This site on a bacterial DUF2849 domain-containing protein mixes charged and greasy chemistry at close quarters. Lysines and arginines sit beside isoleucine, valine and leucine along a helix and its neighbouring loops, so a binder has to cover nonpolar surface without stranding charges away from water.

Target sequence: MNLITGNDLKTGAVTWWTGDGWSTLIEDAVDAGDDAEAIATREEAARRVNVPYVVEAAPGPDGTPRPSHIKERVRALGPTVRPDLTLKPDDPQAIEQVI

Starting antibody Fv: VH: EVQLVESGGGLVQPGGSLRLSCAASGFTFKRSDMNWVRQAPGKGLEWVGEIEIAYRKYTTHYAESVKGRFTISRDDSKNSLYLQMNSLKTEDTAVYYCARDFDYPPPSGDDGWYKNPWGQGTTVTVSS VL: DIVMTQTPLSLSVTPGQPASISCKSSQSLTLYGKFVFLNWVLQKPGQSPQRLIYEASYRDSGVPDRFSGSGSGTDFTLKISRVEAEDVGVYYCMQDLGNTTFGQGTKLEIK

Modelled complex:
């Protein structure tokens, strides 16, 4: 599966492509297939999402999409995950404060 | 299958410069953070630095031992990673490996357990 | 930087016998009680390194089931249930929570 994630332009919340919009809930995310890069580019150009990118995933045990990379699974926990806290921070204790 | 091929190693004098390249194939290069790791003769692995993907602004991080002397860059259109090494010291003598994101998912299929190699490495010798 | 400490640094094992390698980190590698940023890497003689175990306990594709990883927080273990000749090499634990760091390596030899 190819999911698309990014950040809401107004709130900064982690968001996921639903096929016709963006949701903060990964369970609403859809497989964008081979069109994922084109959709991400279009949505960024239209200023509907900030810094969108494609995430590899598979269906989880309950059918919720499960990203293949551990850092993207951390991101999927919710809208308050800071991008700098999921990417090699200088202070590992700051990561313990997220969520 | 993932392939990483380093090049540009050689003999250089202390204070000199050298530029390493890494050609990547078999994975989506632009979606992977990329790393340089080195191994001095008879020693263990030492991380040199990384460069993040475009959406994270190609941010770089370096080991303290190389900060200010080494610069990592990438060209996603050529699937290539680079290491510019300046002000080289004898302690920079090592085999230099490029490596993909250490958290990448396992490849699909059962091709045997030697399926996630780093590159073969390129040797840098800093000597008078 | 997160310091990674391996023990032992050298291990000589009779073929068919078990082996165990310990790795300790200076800080927790477990995020939210769930996500573990600890990998094991093997460098066979004359070869480049390769990933063996990811997320502390999951074998990479094609890795034999005689290899198992365990641990959380700061204490991790790699076990080989029955050492074979092809298992010789240097084993490194490594973390990717912060800037990547490696343990010193454990050289496994057949005796």
């Amino acid at each position: 599966m190819n999911l698309i994630t990014g950040n809401d332009l107004k709130t900064g919340a982690v968001t996921w492509w639903t096929g016709d919009g963006w949701s903060t809930l990964i369970e609403d995310a859809v497989d964008a297939g081979d069109d994922a890069e084109a959709i991400a580019t279009r949505e960024e150009a239209a200023r509907r999402v900030n810094v969108p990118y494609v995430v590899e995933a598979a269906p989880g045990p309950d059918g919720t999409p499960r990203p293949s990379h551990i850092k993207e699974r951390v991101r999927a926990l919710g809208p308050t995950v800071r991008p700098d806290l999921t990417l090699k921070p200088d202070d590992p204790q700051a990561i313990e404060q997220v969520i | 299958e993932v392939q990483l091929v380093e090049s540009g190693g050689g003999l250089v004098q202390p204070g000199g410069s050298l530029r390493l390249s890494c050609a990547a194939s078999g994975f989506t290069f632009k979606r992977s953070d990329m790393n340089w790791v080195r191994q001095a003769p008879g020693k263990g692995l030492e991380w040199v630095g990384e460069i993040e993907i475009a959406y994270r602004k190609y941010t770089t991080h370096y080991a303290e031992s190389v900060k200010g002397r080494f610069t990592i860059s990438r060209d996603d259109s050529k699937n290539s990673l680079y290491l510019q090494m300046n002000s080289l010291k004898t302690e920079d003598t090592a085999v230099y490996y490029c490596a993909r994101d250490f958290d990448y998912p396992p490849p699909s299929g059962d091709d045997g357990w030697y399926k996630n190699p780093w590159g073969q490495g390129t040797t840098v010798t800093v000597s008078s | 930087d997160i310091v990674m400490t391996q023990t032992p640094l050298s291990l000589s094992v009779t073929p068919g016998q078990p082996a165990s390698i310990s790795c300790k980190s200076s800080q927790s590698l477990t995020l939210y009680g769930k996500f573990v940023f600890l990998n094991w890497v093997l460098q066979k003689p004359g070869q480049s390194p390769q990933r063996l175990i990811y997320e502390a306990s999951y074998r990479d594709s094609g890795v034999p089931d005689r290899f198992s990883g365990s641990g959380s927080g700061t204490d991790f273990t790699l076990k080989i249930s029955r050492v074979e000749a092809e298992d010789v090499g240097v084993y490194y634990c490594m973390q990717d929570l912060g800037n990547t760091t490696f343990g010193q390596g454990t050289k496994l030899e057949i005796k």

All structures and binding changes here are computed, reflecting how a prediction model rates each variant's interface, and none is measured. Numbering is sequential along each chain and follows no antibody scheme. Binder residues carry VH or VL, and unprefixed residues belong to the target. The parent is the best design so far.

At the start, CDR-L1 covers Ile70, Val74 and Leu77. VH Asp103 and VL Asp96 pair with Lys71, VL Glu55 with Arg73, and VH Glu50 with Lys88, while VH Lys30 and VH Arg31 meet Glu37.

## Variant 1

With VL F35W + VL T100W in place, the binder is predicted to underperform the parent. VL Phe35 in CDR-L1 lies against Ile70, Arg73, Val74 and Leu77, whereas VL Thr100 has no lasting contact. The variant cannot be placed reliably on the target. An indole may be too large for the phenylalanine's seat, though either substitution could be responsible.

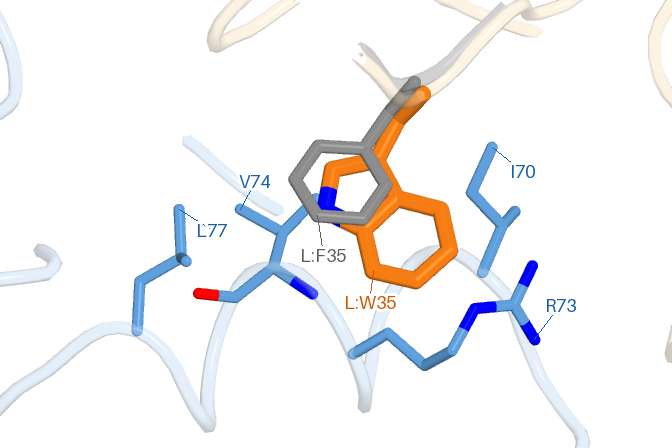
VL F35W is overlaid on the parent's pose near Ile70, Arg73, Val74 and Leu77, with the old side chain gray, the new one orange and target residues blue. Each close-up shows one of several predicted models, with close polar atoms joined by dashes; only those that persist from model to model count as bonds in the text.

## Variant 2

For VH R31E + VH D103N, the prediction is looser binding. VH Arg31 in CDR-H1 pairs with Glu37 and touches Val54, and VH Asp103 in CDR-H3 pairs with Lys71 and touches Ile70. No dependable pose emerges. Facing Glu37 with another acid plausibly causes repulsion, but that effect cannot be separated from neutralizing the aspartate.

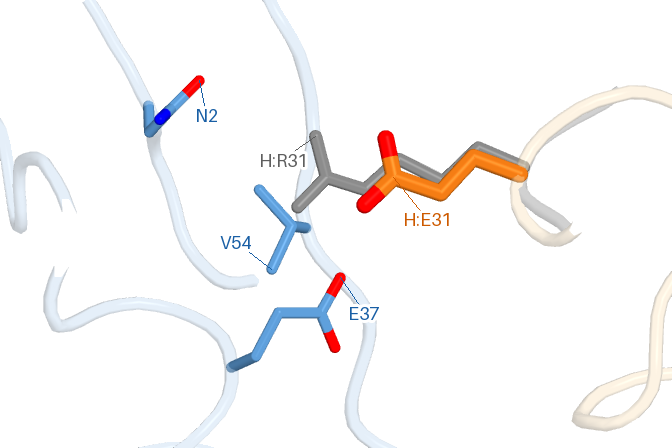
VH R31E is overlaid on the parent's pose near Asn2, Glu37 and Val54.

## Variant 3

Grafting VL F35L + VL F37Y onto the parent loosens its modelled grip. Both phenylalanines cover Ile70 and Val74, and the variant's placement is uncertain. Leucine offers less surface, while tyrosine brings a hydroxyl toward a nonpolar patch, so either might spoil the fit.

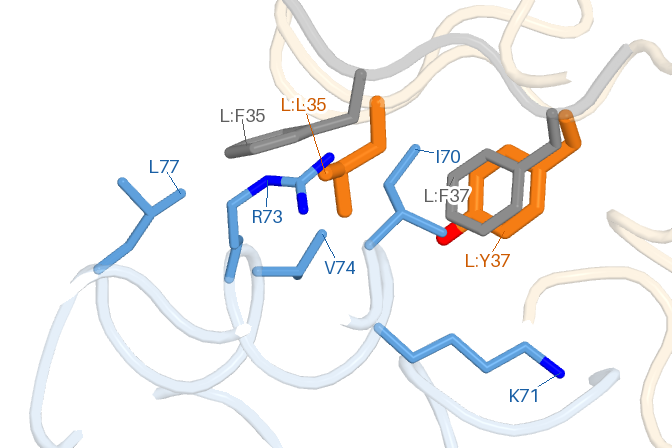
VL F35L + VL F37Y is overlaid on the parent's pose near Ile70, Arg73, Val74 and Leu77.

## Variant 4

VH D103Y + VL Y32M on the binder: predicted binding is down against the parent. The first replaces an acid facing Lys71 with a bulky ring, and the second puts a flexible chain where a CDR-L1 ring rests on Val74 and Leu77. Without a trustworthy pose, the cause stays open.

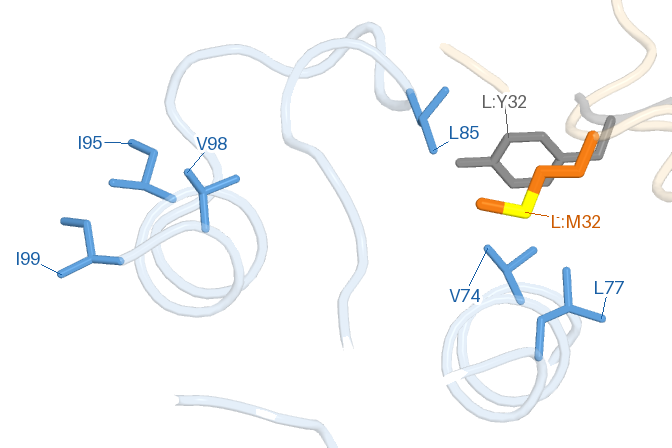
VL Y32M is shown with Val74, Leu77, Leu85 and Val98.

## Variant 5

With VH R56T + VH F102I, the modelled binder appears weaker than the parent. Neither VH Arg56 in CDR-H2 nor VH Phe102 in CDR-H3 touches the target consistently, and the variant has no settled pose. The contacts do not explain this loss.

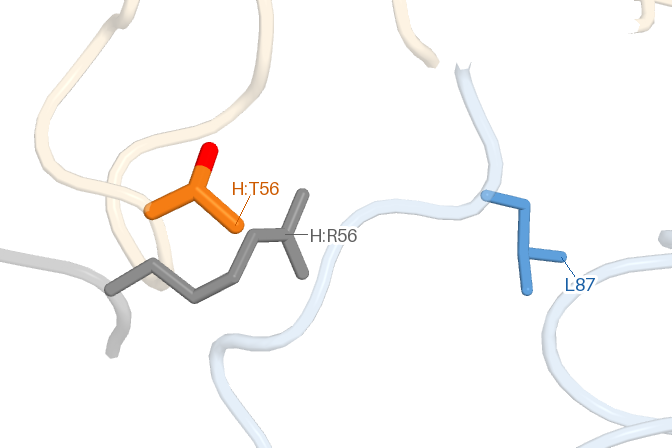
VH R56T is shown with Leu87.

## Variant 6

As for VH R56N + VL E55Y, the binder is expected to hold the target more loosely. VL Glu55 in CDR-L2 touches Ile70 and forms a salt bridge with Arg73, which tyrosine cannot do. That may matter, but the new pose is unresolved, and VH Arg56, despite lacking a steady contact, is again replaced in a losing variant.

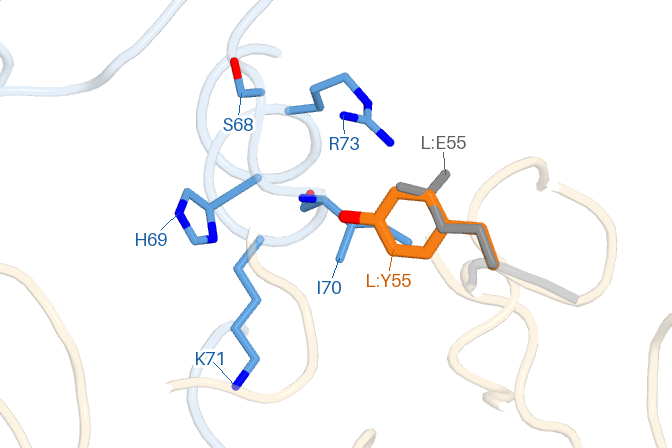
VL E55Y is overlaid on the parent's pose near Ile70 and Arg73.

## Variant 7

Adding VH R31N + VL L31K to the parent weakens its computed hold. Asparagine gives up the charge facing Glu37, and lysine puts a charge where VL Leu31 meets Val74. Burying that charge would probably be costly, although no reliable pose or single substitution tests the idea.

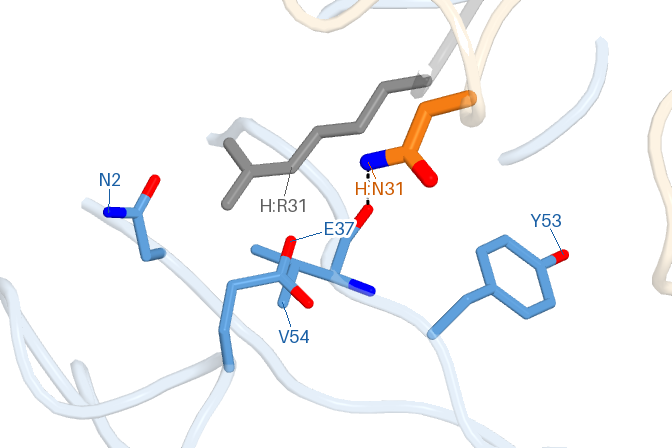
VH R31N is shown with Asn2, Glu37, Tyr53 and Val54.

## Variant 8

VH D101H + VH P105T on the binder: predicted binding is about flat. In CDR-H3, VH His101 rests against His69, which the aspartate only grazes. VH Thr105 exchanges proline's packing against Ser68 and His69 for a main-chain hydrogen bond with Ser68 and a hydrogen bond to Arg73. The pose moves, and Lys71 loses its salt bridges to VH Asp103 and VL Asp96. Gains and losses may cancel, and the parent stays.

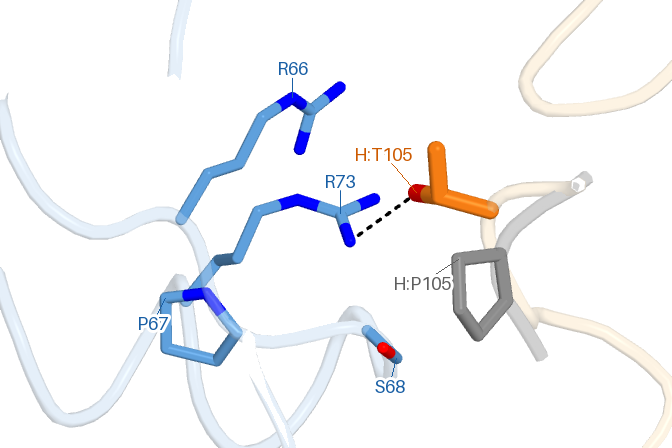
VH P105T is shown near Arg66, Ser68 and Arg73, with the parent overlaid on the new pose.

## Variant 9

With VH R31P + VL L97F in place, the binder is predicted to roughly match the parent. Proline drops the arginine's contacts with Glu37 and Val54, and phenylalanine loses the leucine's faint touch on Lys88 and Pro89. The binder shifts, bringing VH Asp101 against His69. The VH Arg31 salt bridge therefore seems dispensable in this setting. Neither substitution is kept.

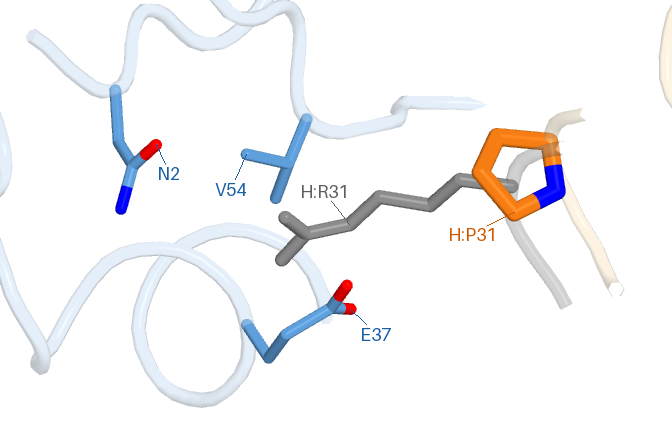
VH R31P is shown with Asn2, Glu37 and Val54.

## Variant 10

For VH P105E, the prediction is tighter binding. Where proline simply lies against Ser68 and His69, glutamate forms salt bridges with Arg66 and Arg73, packs against Arg66 and Ser68, and bonds to Ser68 backbone to backbone. The pose adjusts: VH Asp101 meets His69, VH Tyr104 meets Ser68, and Lys71 loses VL Asp96 while coming near the like charge of VH Arg56.

Replacing proline frees a backbone NH, but threonine also makes a main-chain bond in variant 8 without a net gain. The negative charge is thus the likelier advantage. This variant becomes the parent.

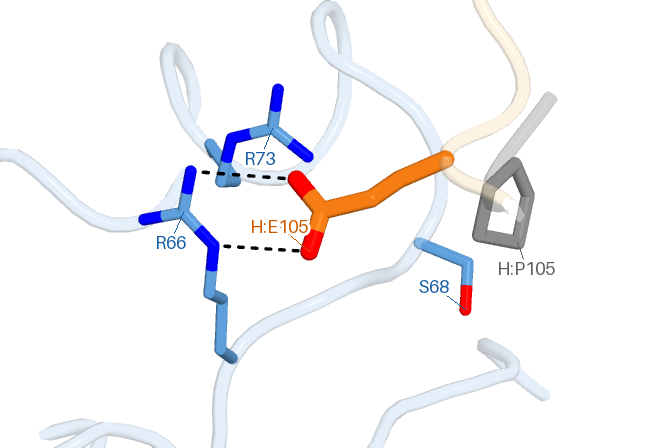
VH P105E is shown near Arg66, Ser68 and Arg73, with the earlier binder overlaid on the new pose.

## Variant 11

Grafting VL Y32Q + VL F37V onto the parent improves its predicted grip. VL Tyr32 lies against Val74, Leu77 and Gln97. Glutamine keeps Leu77, reaches Leu85 and hydrogen-bonds to its backbone, while its own main chain bonds with that of Val98. The smaller VL Val37 still touches Ile70.

Elsewhere, VH Trp47 and VH Glu50 settle against Lys88 and VH Tyr55 bonds to Arg75. VH Asp101 stops packing against His69, as do VL Phe35 and VL Glu55 against Ile70. Smaller side chains may let the binder seat better, but neither substitution earns the credit alone. Both carry forward.

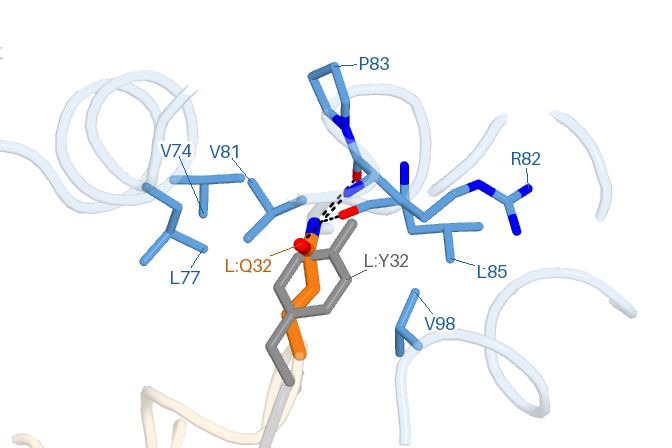
VL Y32Q is shown with Val74, Leu77, Leu85 and Val98.

## Variant 12

VH R56K on the binder: computed binding is sharply down. In this parent, VH Arg56 lies along Lys71 despite their like charges and forms a salt bridge with Glu72. Lysine preserves the charge, yet yields no credible pose. Arginine's reach and flat, hydrogen-bonding guanidinium group probably matter here.

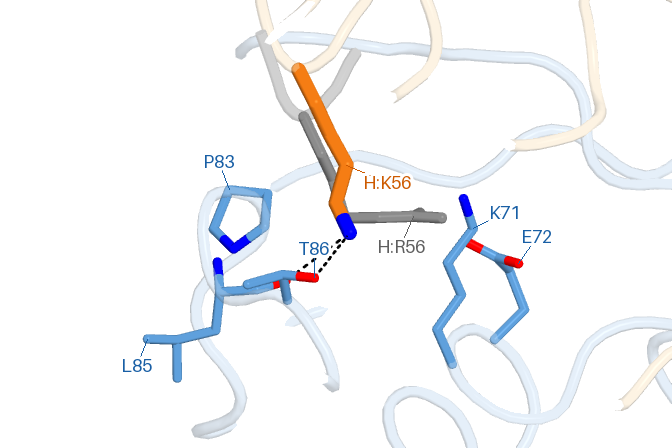
VH R56K is shown with Lys71, Glu72 and Leu85.

## Variant 13

With VH D33G + VH D101Y in place, the binder is predicted to fall far below the parent. VH Asp33 in CDR-H1 pairs with Lys71, and VH Asp101 hydrogen-bonds to His69. The variant cannot be positioned with confidence. Losing either acid could contribute, as could glycine's flexibility or tyrosine's bulk.

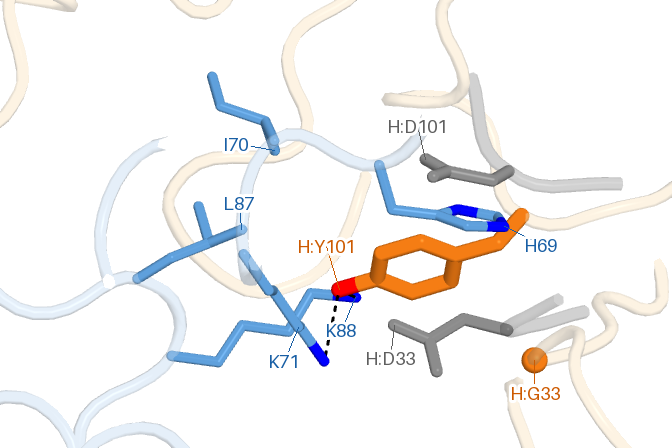
VH D33G + VH D101Y is shown with His69, Ile70 and Lys71.

## Variant 14

In the case of VH Y55S + VH R56K, modelled binding is much looser. Serine is too short to reproduce the way VH Tyr55 covers Val51 and Tyr53 and bonds to Arg75, and no clear pose results. However, VH R56K causes a large loss alone, so this pair says little about the tyrosine's worth.

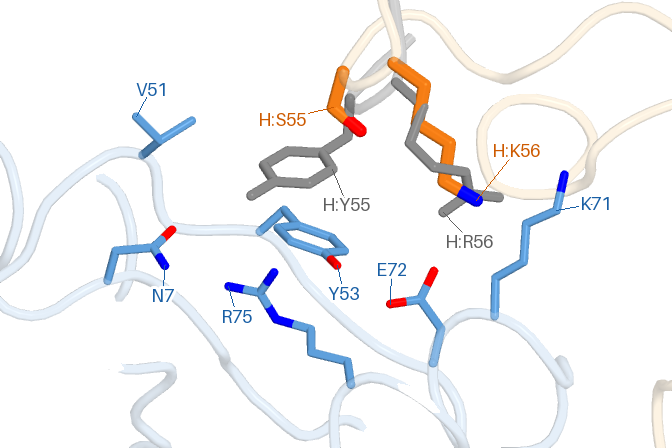
VH Y55S + VH R56K is overlaid on the parent's pose near Val51, Tyr53, Lys71, Glu72 and Arg75.

## Variant 15

Introducing VH D101N loosens the parent's predicted grip. The aspartate's hydrogen bond to His69 gives way to glancing contact with His69 and Ile70. VH Trp47 and VH Glu50 lose their packing against Lys88, and VH Arg31 loses its bond to Asn2. New contacts of VH Arg31 with Glu56 and VL Phe35 with Ile70 apparently do not compensate. Since the shape hardly changes, the carboxylate seems a better partner for His69 than the amide.

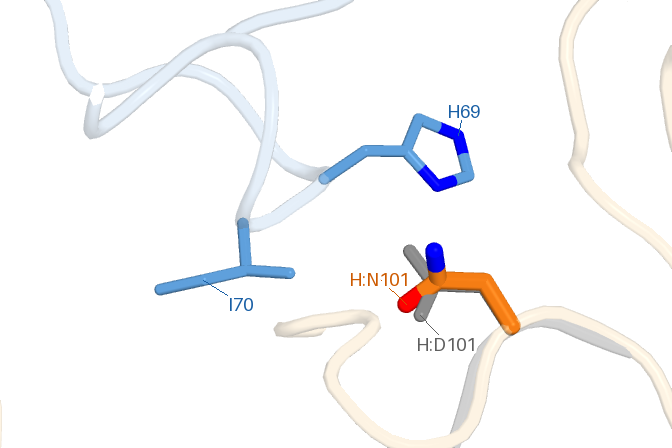
VH D101N is shown with His69 and Ile70.

## Variant 16

VH E105R + VL K34Y on the binder: expected binding is far down against the parent. VH Glu105 pairs with Arg66 and Arg73, and VL Lys34 leans on Leu77. Placing an arginine among arginines is the likely problem, but the pose is undetermined and the tyrosine may share the blame.

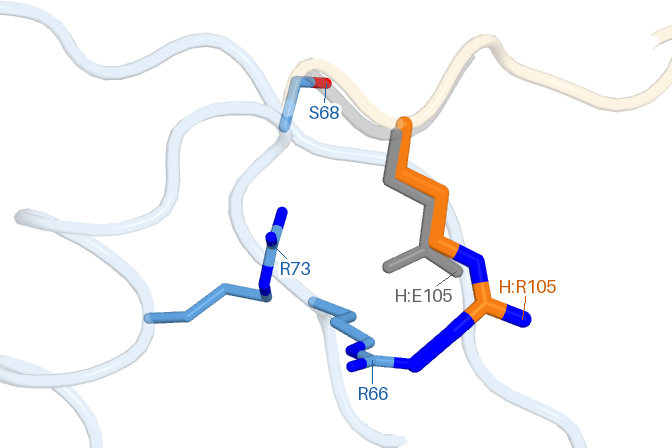
VH E105R is shown with Arg66, Ser68 and Arg73.

## Variant 17

With VL L31F, the modelled binder appears about level with the parent. Leucine touches Thr86, Leu87 and Val98. Phenylalanine trades Val98 for Val74 and Leu85, while VH Trp47 leaves Lys88 and VL Gln32 leaves Leu77. The larger hydrophobe seems only to redistribute packing, and leucine stays.

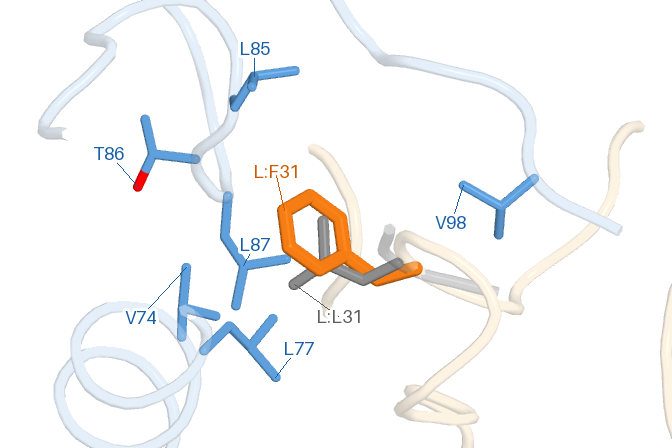
VL L31F is shown with Val74, Leu85, Thr86, Leu87 and Val98.

## Variant 18

For VH E50A + VH E52D, the computed result is tighter binding. Both CDR-H2 glutamates pair with Lys71, and VH Glu50 also pairs with and lies against Lys88. Alanine gives up those contacts, while the shorter VH Asp52 keeps its salt bridge.

The contacts alone do not explain the gain. With VH Asp33 also at Lys71, thinning the acid cluster may reduce repulsion or the cost of shedding water, though neither substitution is tested separately. Both are kept.

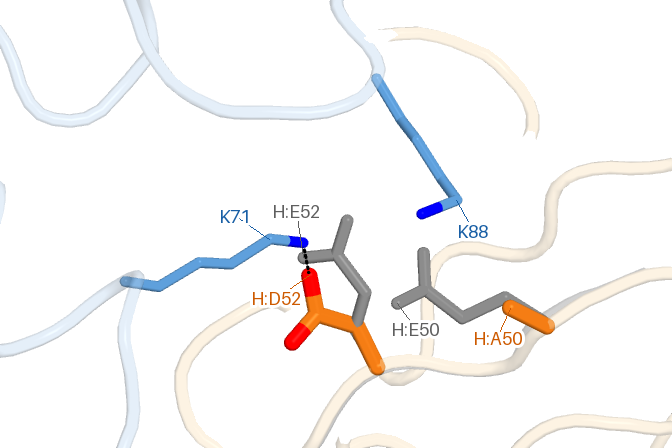
VH E50A + VH E52D is shown with Lys71 and Lys88.

## The resulting design

Variant 18 is the best overall, carrying VH E50A + VH E52D + VH P105E + VL Y32Q + VL F37V. It is predicted to bind far better than the start, with moderate confidence in the modelled interface.

Final sequence: VH: EVQLVESGGGLVQPGGSLRLSCAASGFTFKRSDMNWVRQAPGKGLEWVGAIDIAYRKYTTHYAESVKGRFTISRDDSKNSLYLQMNSLKTEDTAVYYCARDFDYEPPSGDDGWYKNPWGQGTTVTVSS VL: DIVMTQTPLSLSVTPGQPASISCKSSQSLTLQGKFVVLNWVLQKPGQSPQRLIYEASYRDSGVPDRFSGSGSGTDFTLKISRVEAEDVGVYYCMQDLGNTTFGQGTKLEIK

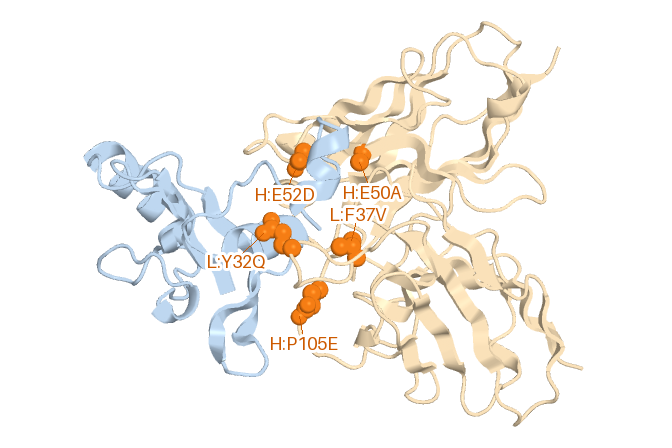
The final complex has the target in pale blue and the binder in pale orange, with side chains that differ from the start as orange spheres.

## What this target wants

The predictions favor well-placed acids facing the target's basic residues. The clearest case is VH Glu105, which in the final model pairs with Arg66 and bonds to the Ser68 backbone. VL Glu55 meets Arg66 and Arg73, VH Asp33 and VH Asp52 meet Lys71, and VL Asp96 meets Lys88. Single substitutions also support aspartate over asparagine at VH 101, beside His69, and arginine over lysine at VH 56, beside Glu72.

On the nonpolar surface, the favored design places VL Leu31 and VL Phe35 over Val74, the small VL Val37 on Ile70, VL Leu97 on Ile95, Val98 and Ile99, and VH Tyr55 on Val51 and Tyr53. VL Gln32 adds hydrogen bonds to the target's backbone. These assignments rest mostly on modelled contacts and paired substitutions.

The predictions argue against assuming that conservative swaps at VH 56 or VH 101 are safe. Less directly, they disfavor positive charge at VH 105 or VL 31, an acid facing Glu37, and resizing VL Phe35. They also suggest that not every salt bridge is worth keeping, since the best design does without those of VH Glu50.